The target is a Mur ligase C-terminal domain-containing protein from Bacillota.

Target sequence: MQKFFGRLEPVPNKLDLNILLDYAHTPSSLKNVLETVTAYAKGRVICAWGVGGDRDTAKRPIMGEISGKFADYTILMSDQVRGEDPEKILREIEAGLKNITKNYEIVIDRKEGIEKAIRMAKKEDTILIPGFRT

Starting nanobody, numbered sequentially along the chain: QVQLQESGGGSVQAGGSLTLSCAASGYTFSSAKMGWFRQAPGKENEGVAAILPGDGTATYADSVKGRFTISRDNAKDTVYLRMNSLKPEDTAIYYCASHLTNSNTGDRDDYWGQGTQVTVSS

Predicted structure:
Amino acid sequence: MQKFFGRLEPVPNKLDLNILLDYAHTPSSLKNVLETVTAYAKGRVICAWGVGGDRDTAKRPIMGEISGKFADYTILMSDQVRGEDPEKILREIEAGLKNITKNYEIVIDRKEGIEKAIRMAKKEDTILIPGFRT
Amino acid sequence: QVQLQESGGGSVQAGGSLTLSCAASGYTFSSAKMGWFRQAPGKENEGVAAILPGDGTATYADSVKGRFTISRDNAKDTVYLRMNSLKPEDTAIYYCASHLTNSNTGDRDDYWGQGTQVTVSS
């Protein structure tokens, strides 16, 4: 797998987990990164993400469908919400995701969402965190 | 008991083609994500291709895109890897893998075959 700065960056850890950060924040970029991870992953692909508050709300259910199709498990969690109700954002993503899979949960608090992904992961699982910004 | 058995490996000259098969038994094949992995001498096991259950969407490692095609036949419980334009660097033991996700818990059951050797000479 070829690595680029800001794309599929591994997070060092003592847990023998494959934790990858990616900048993907659009339907097409999320699909591309999930396709790549799915081709390489030896274990589960656990995708933990959310989108920020912005005016492009149409992408929310589309990205939910993409996550549900490619990830083995999705954790929907808050991102930068910018005054919008974080639960509303996650419910809009869920509107697409629920049509695809039952293998997901909503963990509104971002830190708790990441911690849940780590706790459920087993050796060889991949935790993908798209939408990561520096 | 779940079993995965690869076949179709062998030796071929560079530029040639091979098709690998993986016969599955002992579980609900049509619900599984299937994948091919390979391990070259002295290298780590790497993913090559995966095919999703349902509509059969396929994904590929960058090194094999355009040359390899994964497909599945749910009536025969078999997944295939058609390998065209083979290169010496494709030489490896190829493994079939099956991944089932429990829809109630999200847990995954993983099954691996024993491998089949592919050797590509220049």

Every structure and binding effect here comes from computation, not measurement.

## Round 1: L52Q

Q: Is L52Q predicted to damage binding to the target?

A: It is; binding suffers badly. Leu52, in the binder's CDR2, rests against target Lys69 and Phe70, and with glutamine there is no reliable bound pose. A polar amide is probably a poor partner for an aromatic ring and the hydrocarbon stem of a lysine.

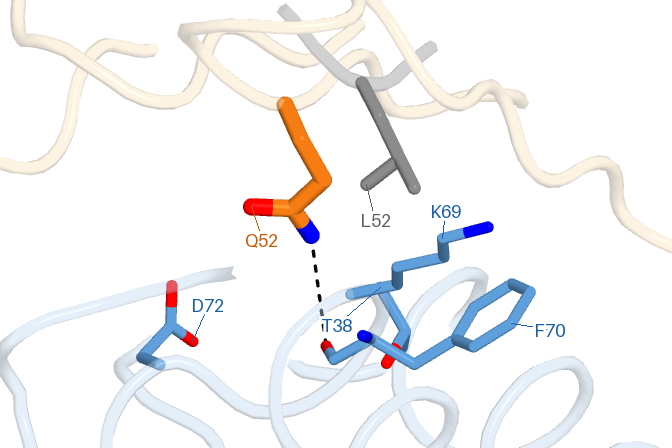
L52Q, with the old side chain gray, the new one orange, and target Thr38, Lys69, Phe70 and Asp72 blue. Only one of the repeated predictions is pictured each time, with dashes for its possible hydrogen bonds; the description keeps to bonds found in a majority of the models.

## Round 2: T101K

Q: Does the T101K variant bind more tightly in the model than the starting design?

A: No, far less tightly. The binder's Thr101, in CDR3, only grazes target Asp72 and Asn103, yet the lysine variant cannot be placed with confidence. Such light contacts do not explain the size of the loss in this design.

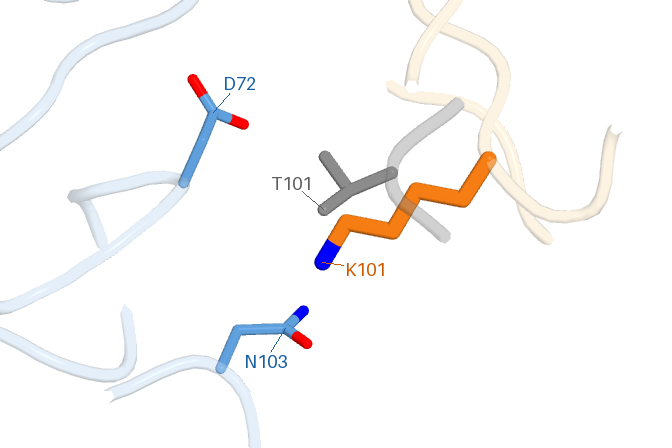
T101K beside target Asp72 and Asn103.

## Round 3: T57D

Q: Should we expect T57D to make this binder stickier?

A: No, much less sticky. Thr57 in CDR2 hydrogen-bonds to target Lys69 and lies against both it and Phe70. Aspartate might seem a natural match for lysine, but it yields no convincing complex, perhaps because a carboxylate is costly to shield from water beside a phenyl ring.

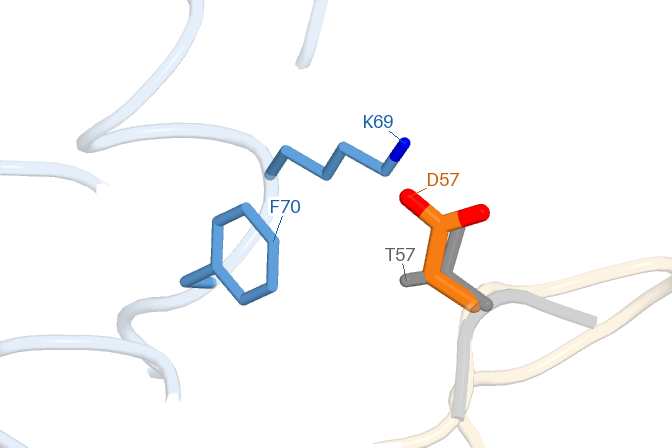
T57D with target Lys69 and Phe70.

## Round 4: T28D

Q: Say we put T28D into the binder. Gain, loss, or no real change in predicted binding?

A: No real change. Neither residue at this CDR1 position keeps a steady hold on the target. Elsewhere, binder Ala50 loses its contact with target Thr38, and binder Thr59 its hydrogen bond to target Ala39, at no evident cost. The mutation is not kept.

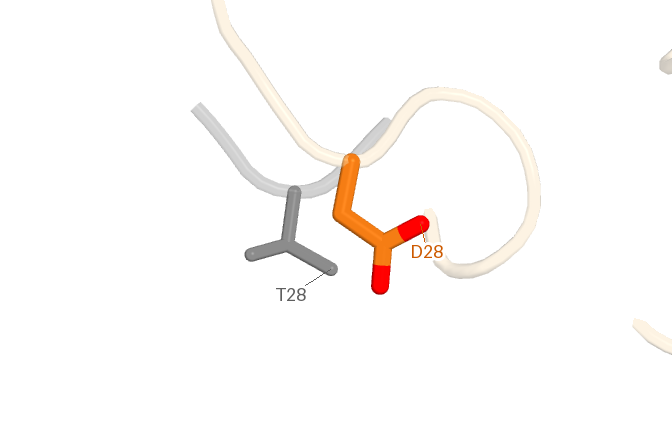
T28D, with no target residue near enough to draw.

## Round 5: A50W

Q: Does A50W make this a weaker binder in the model?

A: Yes, far weaker. Ala50 in CDR2 sits against target Thr38, and tryptophan leaves the binding pose uncertain. A space that suits a methyl group probably cannot hold an indole.

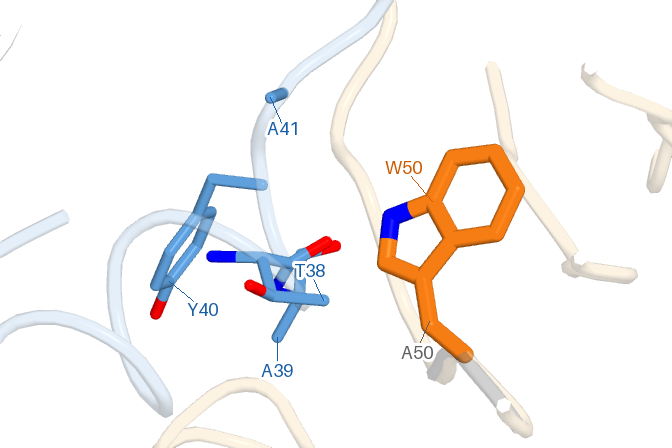
A50W with target Thr38, Ala39, Tyr40 and Ala41.

## Round 6: L52A

Q: Does L52A harm computed binding?

A: It does, severely, and no dependable pose emerges. Alanine keeps this CDR2 position nonpolar but is probably too short to cover target Lys69 and Phe70 as leucine does. Reach seems to matter as well as hydrophobicity.

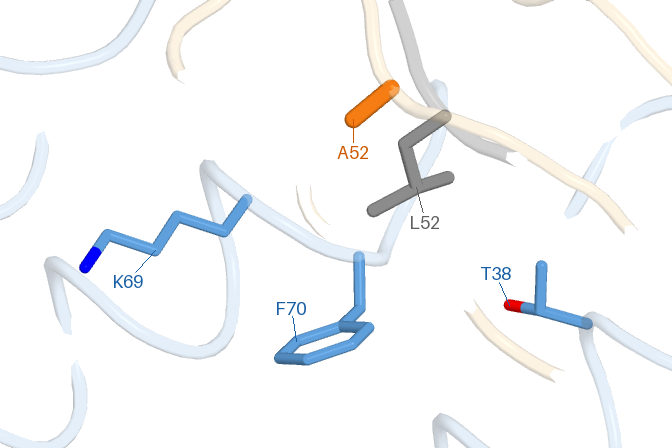
L52A with target Thr38, Lys69 and Phe70.

## Round 7: D55T

Q: Is the D55T variant predicted to bind more tightly than the starting design?

A: No, much less tightly. Asp55 in CDR2 forms a salt bridge with target Lys69. Neutral threonine cannot supply that charge pairing, and the variant has no clear placement, which suggests the bridge helps anchor the loop.

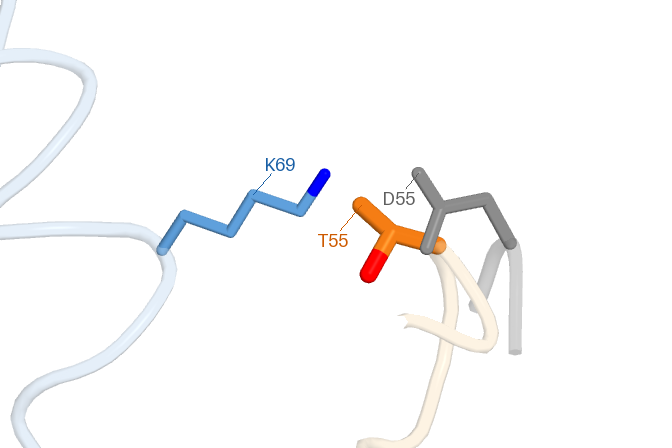
D55T with target Lys69.

## Round 8: T101R

Q: Does T101R make the modelled binder stickier?

A: No, far less sticky. Where threonine brushes target Asp72 and Asn103, arginine gives no trustworthy complex. CDR3 in the starting design may struggle to accommodate a long cation here, even with an acid nearby, though the contacts do not show why.

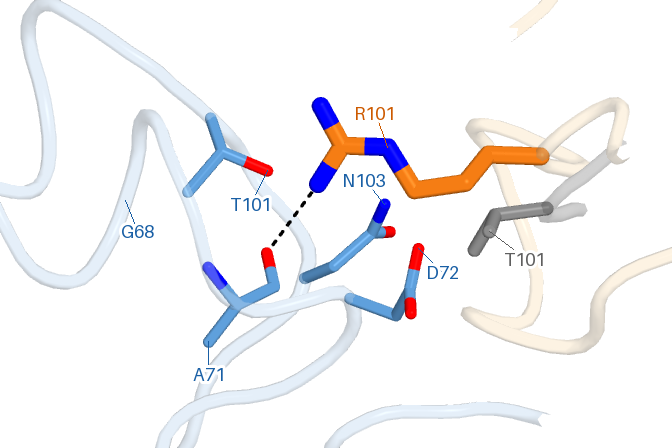
T101R with the target's Ala71, Asp72, Thr101 and Asn103.

## Round 9: T59Y

Q: Suppose we introduce T59Y. Is the prediction a gain, a loss, or no real change?

A: A large loss. Thr59 in CDR2 fits against Glu35 and Ala39 on a target helix and hydrogen-bonds to the Ala39 backbone. With tyrosine the pose is unresolved. Its ring probably crowds the helix and carries the hydroxyl too far out to make the same bond.

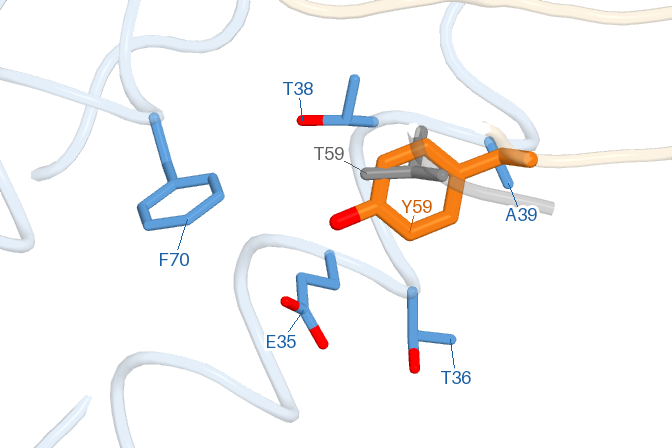
T59Y with target Glu35, Thr38, Ala39 and Phe70.

## Round 10: L52D

Q: Is L52D expected to make this a weaker binder?

A: Yes, much weaker, with no credible bound arrangement. Aspartate is shorter than leucine and charged, so it likely gives up CDR2's nonpolar contact with target Lys69 and Phe70. Any attraction to the lysine appears too small to compensate.

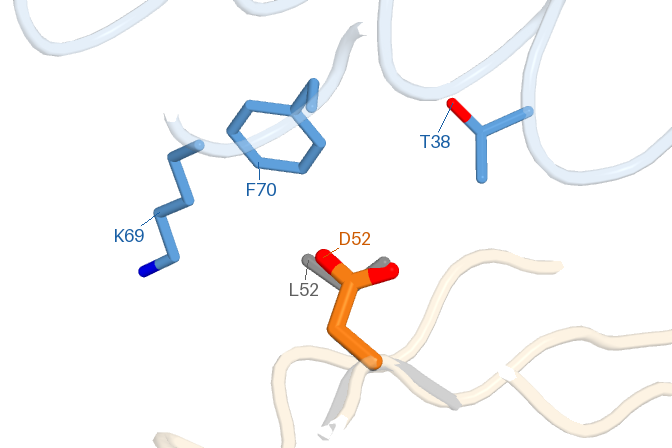
L52D with target Thr38, Lys69 and Phe70.

## Round 11: R108E

Q: Does R108E damage binding in the model?

A: It does; binding suffers greatly. Arg108 in CDR3 lies along target Gly43 and Arg44, hydrogen-bonds to the Gly43 backbone and forms a salt bridge with Asp125. The variant finds no firm pose, plausibly because glutamate cannot donate that hydrogen bond and would repel the aspartate.

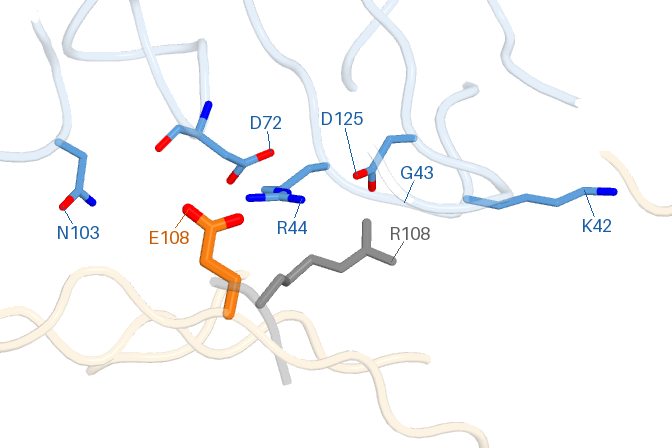
R108E with target Gly43, Arg44, Asp72 and Asp125.

## Round 12: H99F

Q: Is the H99F variant predicted to bind more tightly than the starting design?

A: Yes, far more tightly. His99 in CDR3 hydrogen-bonds to the backbone of target Lys42, whereas phenylalanine only skims that residue. Meanwhile, binder Thr101 gains a hydrogen bond to target Asp72. Since position 99 itself loses contact, the benefit may be indirect, with the nonpolar ring settling CDR3 into a better shape. The H99F variant becomes the best design so far, and we build on it.

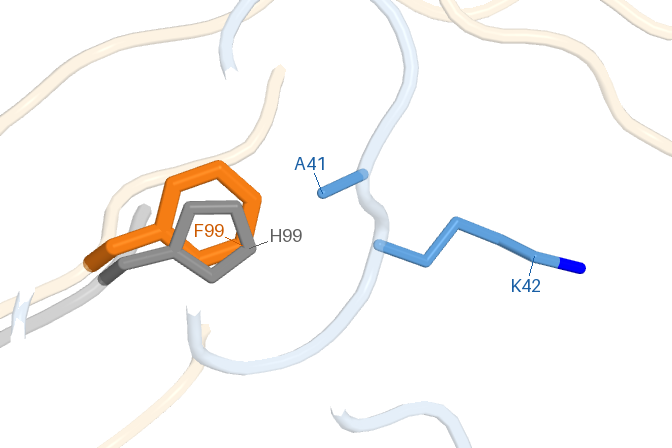
H99F with target Ala41 and Lys42.

## Round 13: L52G

Q: Should L52G make this binder stickier, according to the model?

A: No, much less sticky. Glycine removes the side chain that meets target Lys69 and Phe70, may loosen CDR2, and leaves no reliable pose. Together with glutamine, alanine and aspartate, it points to a need for nonpolar bulk here.

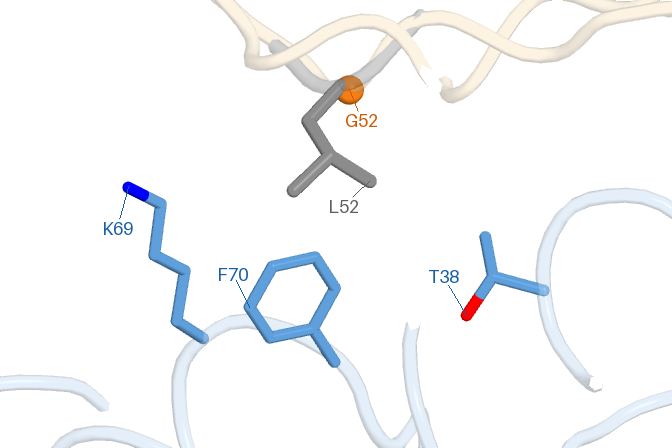
L52G with target Thr38, Lys69 and Phe70.

## Round 14: R108E

Q: Say we add R108E on top of H99F. Gain, loss, or no real change in computed binding?

A: A large loss. In this design, binder Arg108 still lies along target Gly43 and Arg44, but it hydrogen-bonds to the backbones of both Lys42 and Gly43 and pairs with Asp72. Glutamate again gives no convincing complex. With either acidic partner, the site seems to call for a positive hydrogen-bond donor.

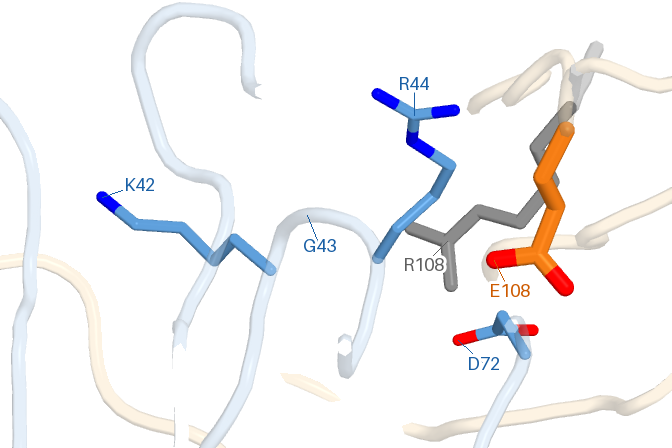
R108E with target Lys42, Gly43, Arg44 and Asp72.

## Round 15: K33R

Q: Is K33R predicted to make this a weaker binder?

A: Yes, weaker. Lys33 in CDR1 forms a salt bridge with target Asp72, which arginine keeps while adding a hydrogen bond to the Gly43 backbone. Binder Asn45 and Thr59 gain hydrogen bonds to target Lys42 and Thr38 respectively, and binder Phe99 settles against that lysine.

However, three contacts disappear: binder Ala50 with target Thr38, binder Thr101 with target Asp72, and binder Arg108 with the target's Lys42 backbone. The broader guanidinium group may shift its neighbours at a cost that the new contacts do not repay.

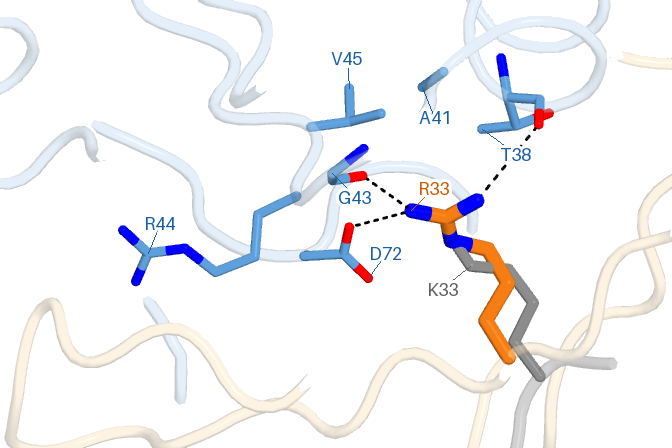
K33R with target Thr38, Gly43, Arg44 and Asp72.

## Round 16: T28D

Q: With H99F in place, does T28D hurt modelled binding?

A: It doesn't; binding is about the same. This CDR1 position again makes no lasting target contact with either side chain, so the added charge probably faces solvent. We keep Thr28.

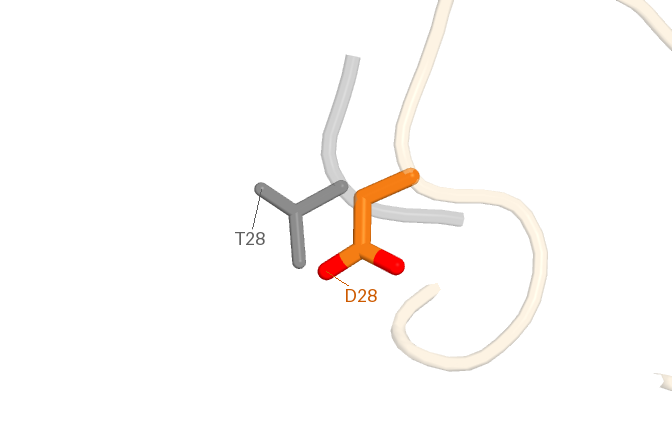
T28D, with no target residue close enough to show.

## Round 17: T101K

Q: Is the H99F/T101K variant expected to bind more tightly than the best design so far?

A: Yes, more tightly. Binder Thr101's hydrogen bond to target Asp72 is lost, and lysine only brushes the target's Ala71, Asp72, Thr101 and Asn103. The gains lie further along CDR3: the backbones of binder Ser103 and Thr105 hydrogen-bond to target Asn103, and binder Asn104 leans on target Lys102.

The same mutation fares very badly in round 2, and the only difference is H99F. Phe99 may allow a loop shape in which lysine helps its neighbours reach the target. H99F/T101K is now the best design so far.

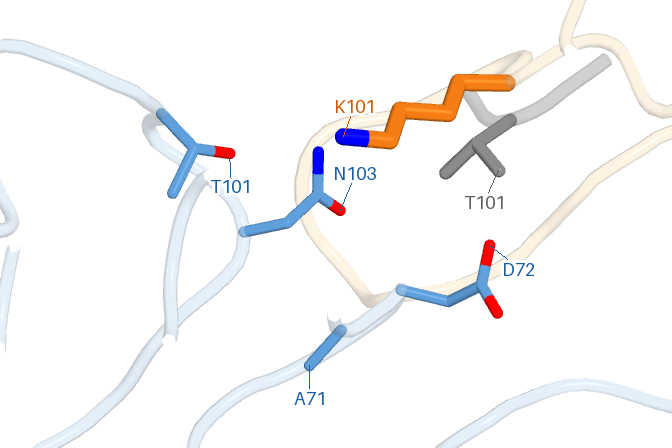
T101K with the target's Ala71, Asp72, Thr101 and Asn103.

## Round 18: A50R

Q: Does A50R make this binder stickier in the prediction?

A: No, far less sticky. Ala50 in CDR2 tucks against target Thr38, and the arginine variant cannot be placed reliably. Arginine and tryptophan differ in chemistry but are both large, so lack of room is the likeliest explanation.

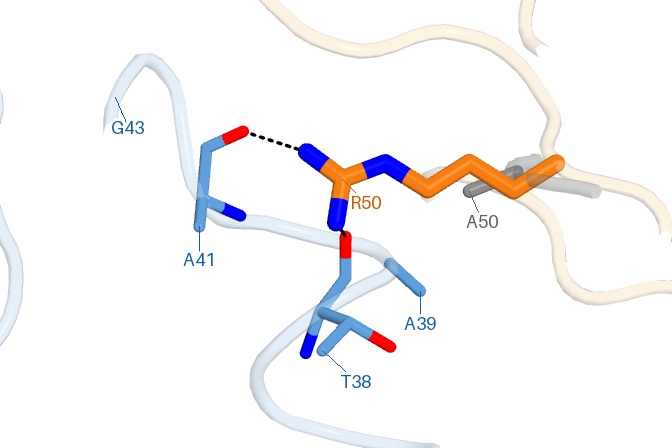
A50R with target Thr38, Ala39, Ala41 and Gly43.

## What this target wants

The best design overall is H99F/T101K, with a confidently modelled interface and far better predicted binding than the start.

Final sequence: QVQLQESGGGSVQAGGSLTLSCAASGYTFSSAKMGWFRQAPGKENEGVAAILPGDGTATYADSVKGRFTISRDNAKDTVYLRMNSLKPEDTAIYYCASFLKNSNTGDRDDYWGQGTQVTVSS

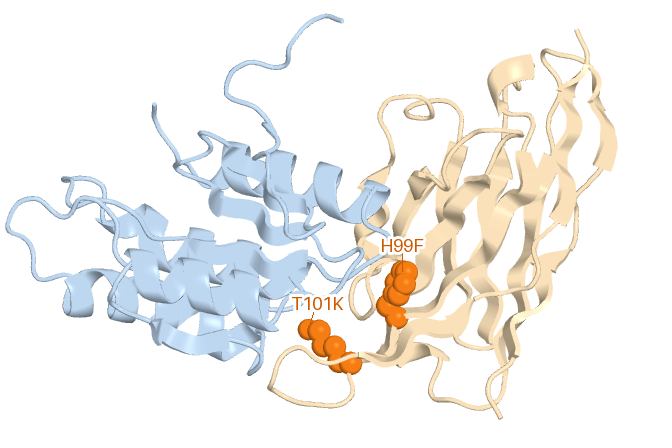
The final complex, with the target pale blue, the binder pale orange, and the H99F/T101K side chains as orange spheres.

In CDR2, the predictions favor a close fit around target Lys69 and Phe70: nonpolar bulk at Leu52, a negative charge at Asp55, and a small neutral hydroxyl side chain at Thr57. Against the target helix bearing Thr38 and Ala39, they favor the compact Ala50 and Thr59. Framework residues Phe37, Asn45, Ala61, Asp62 and Trp112 meet the target from Tyr40 to Lys42, though no mutation tests them.

Around target Asp72 and the loop from Lys42 to Arg44, the predictions favor positive side chains at binder Lys33 and Arg108, with lysine preferred to arginine at 33. Binder Asp107, also untested, pairs with target Arg44. In CDR3 they favor Phe99 and, only alongside it, Lys101, a combination that brings the loop against target Lys102 and Asn103.

They argue against shrinking Leu52 or making it polar, adding bulk at 50 or 59, removing the charge at 55, and placing an acid at 57 or 108. An acid at 28 makes little difference. They also favor judging each mutation in its current background, since one nearby change can reverse its effect.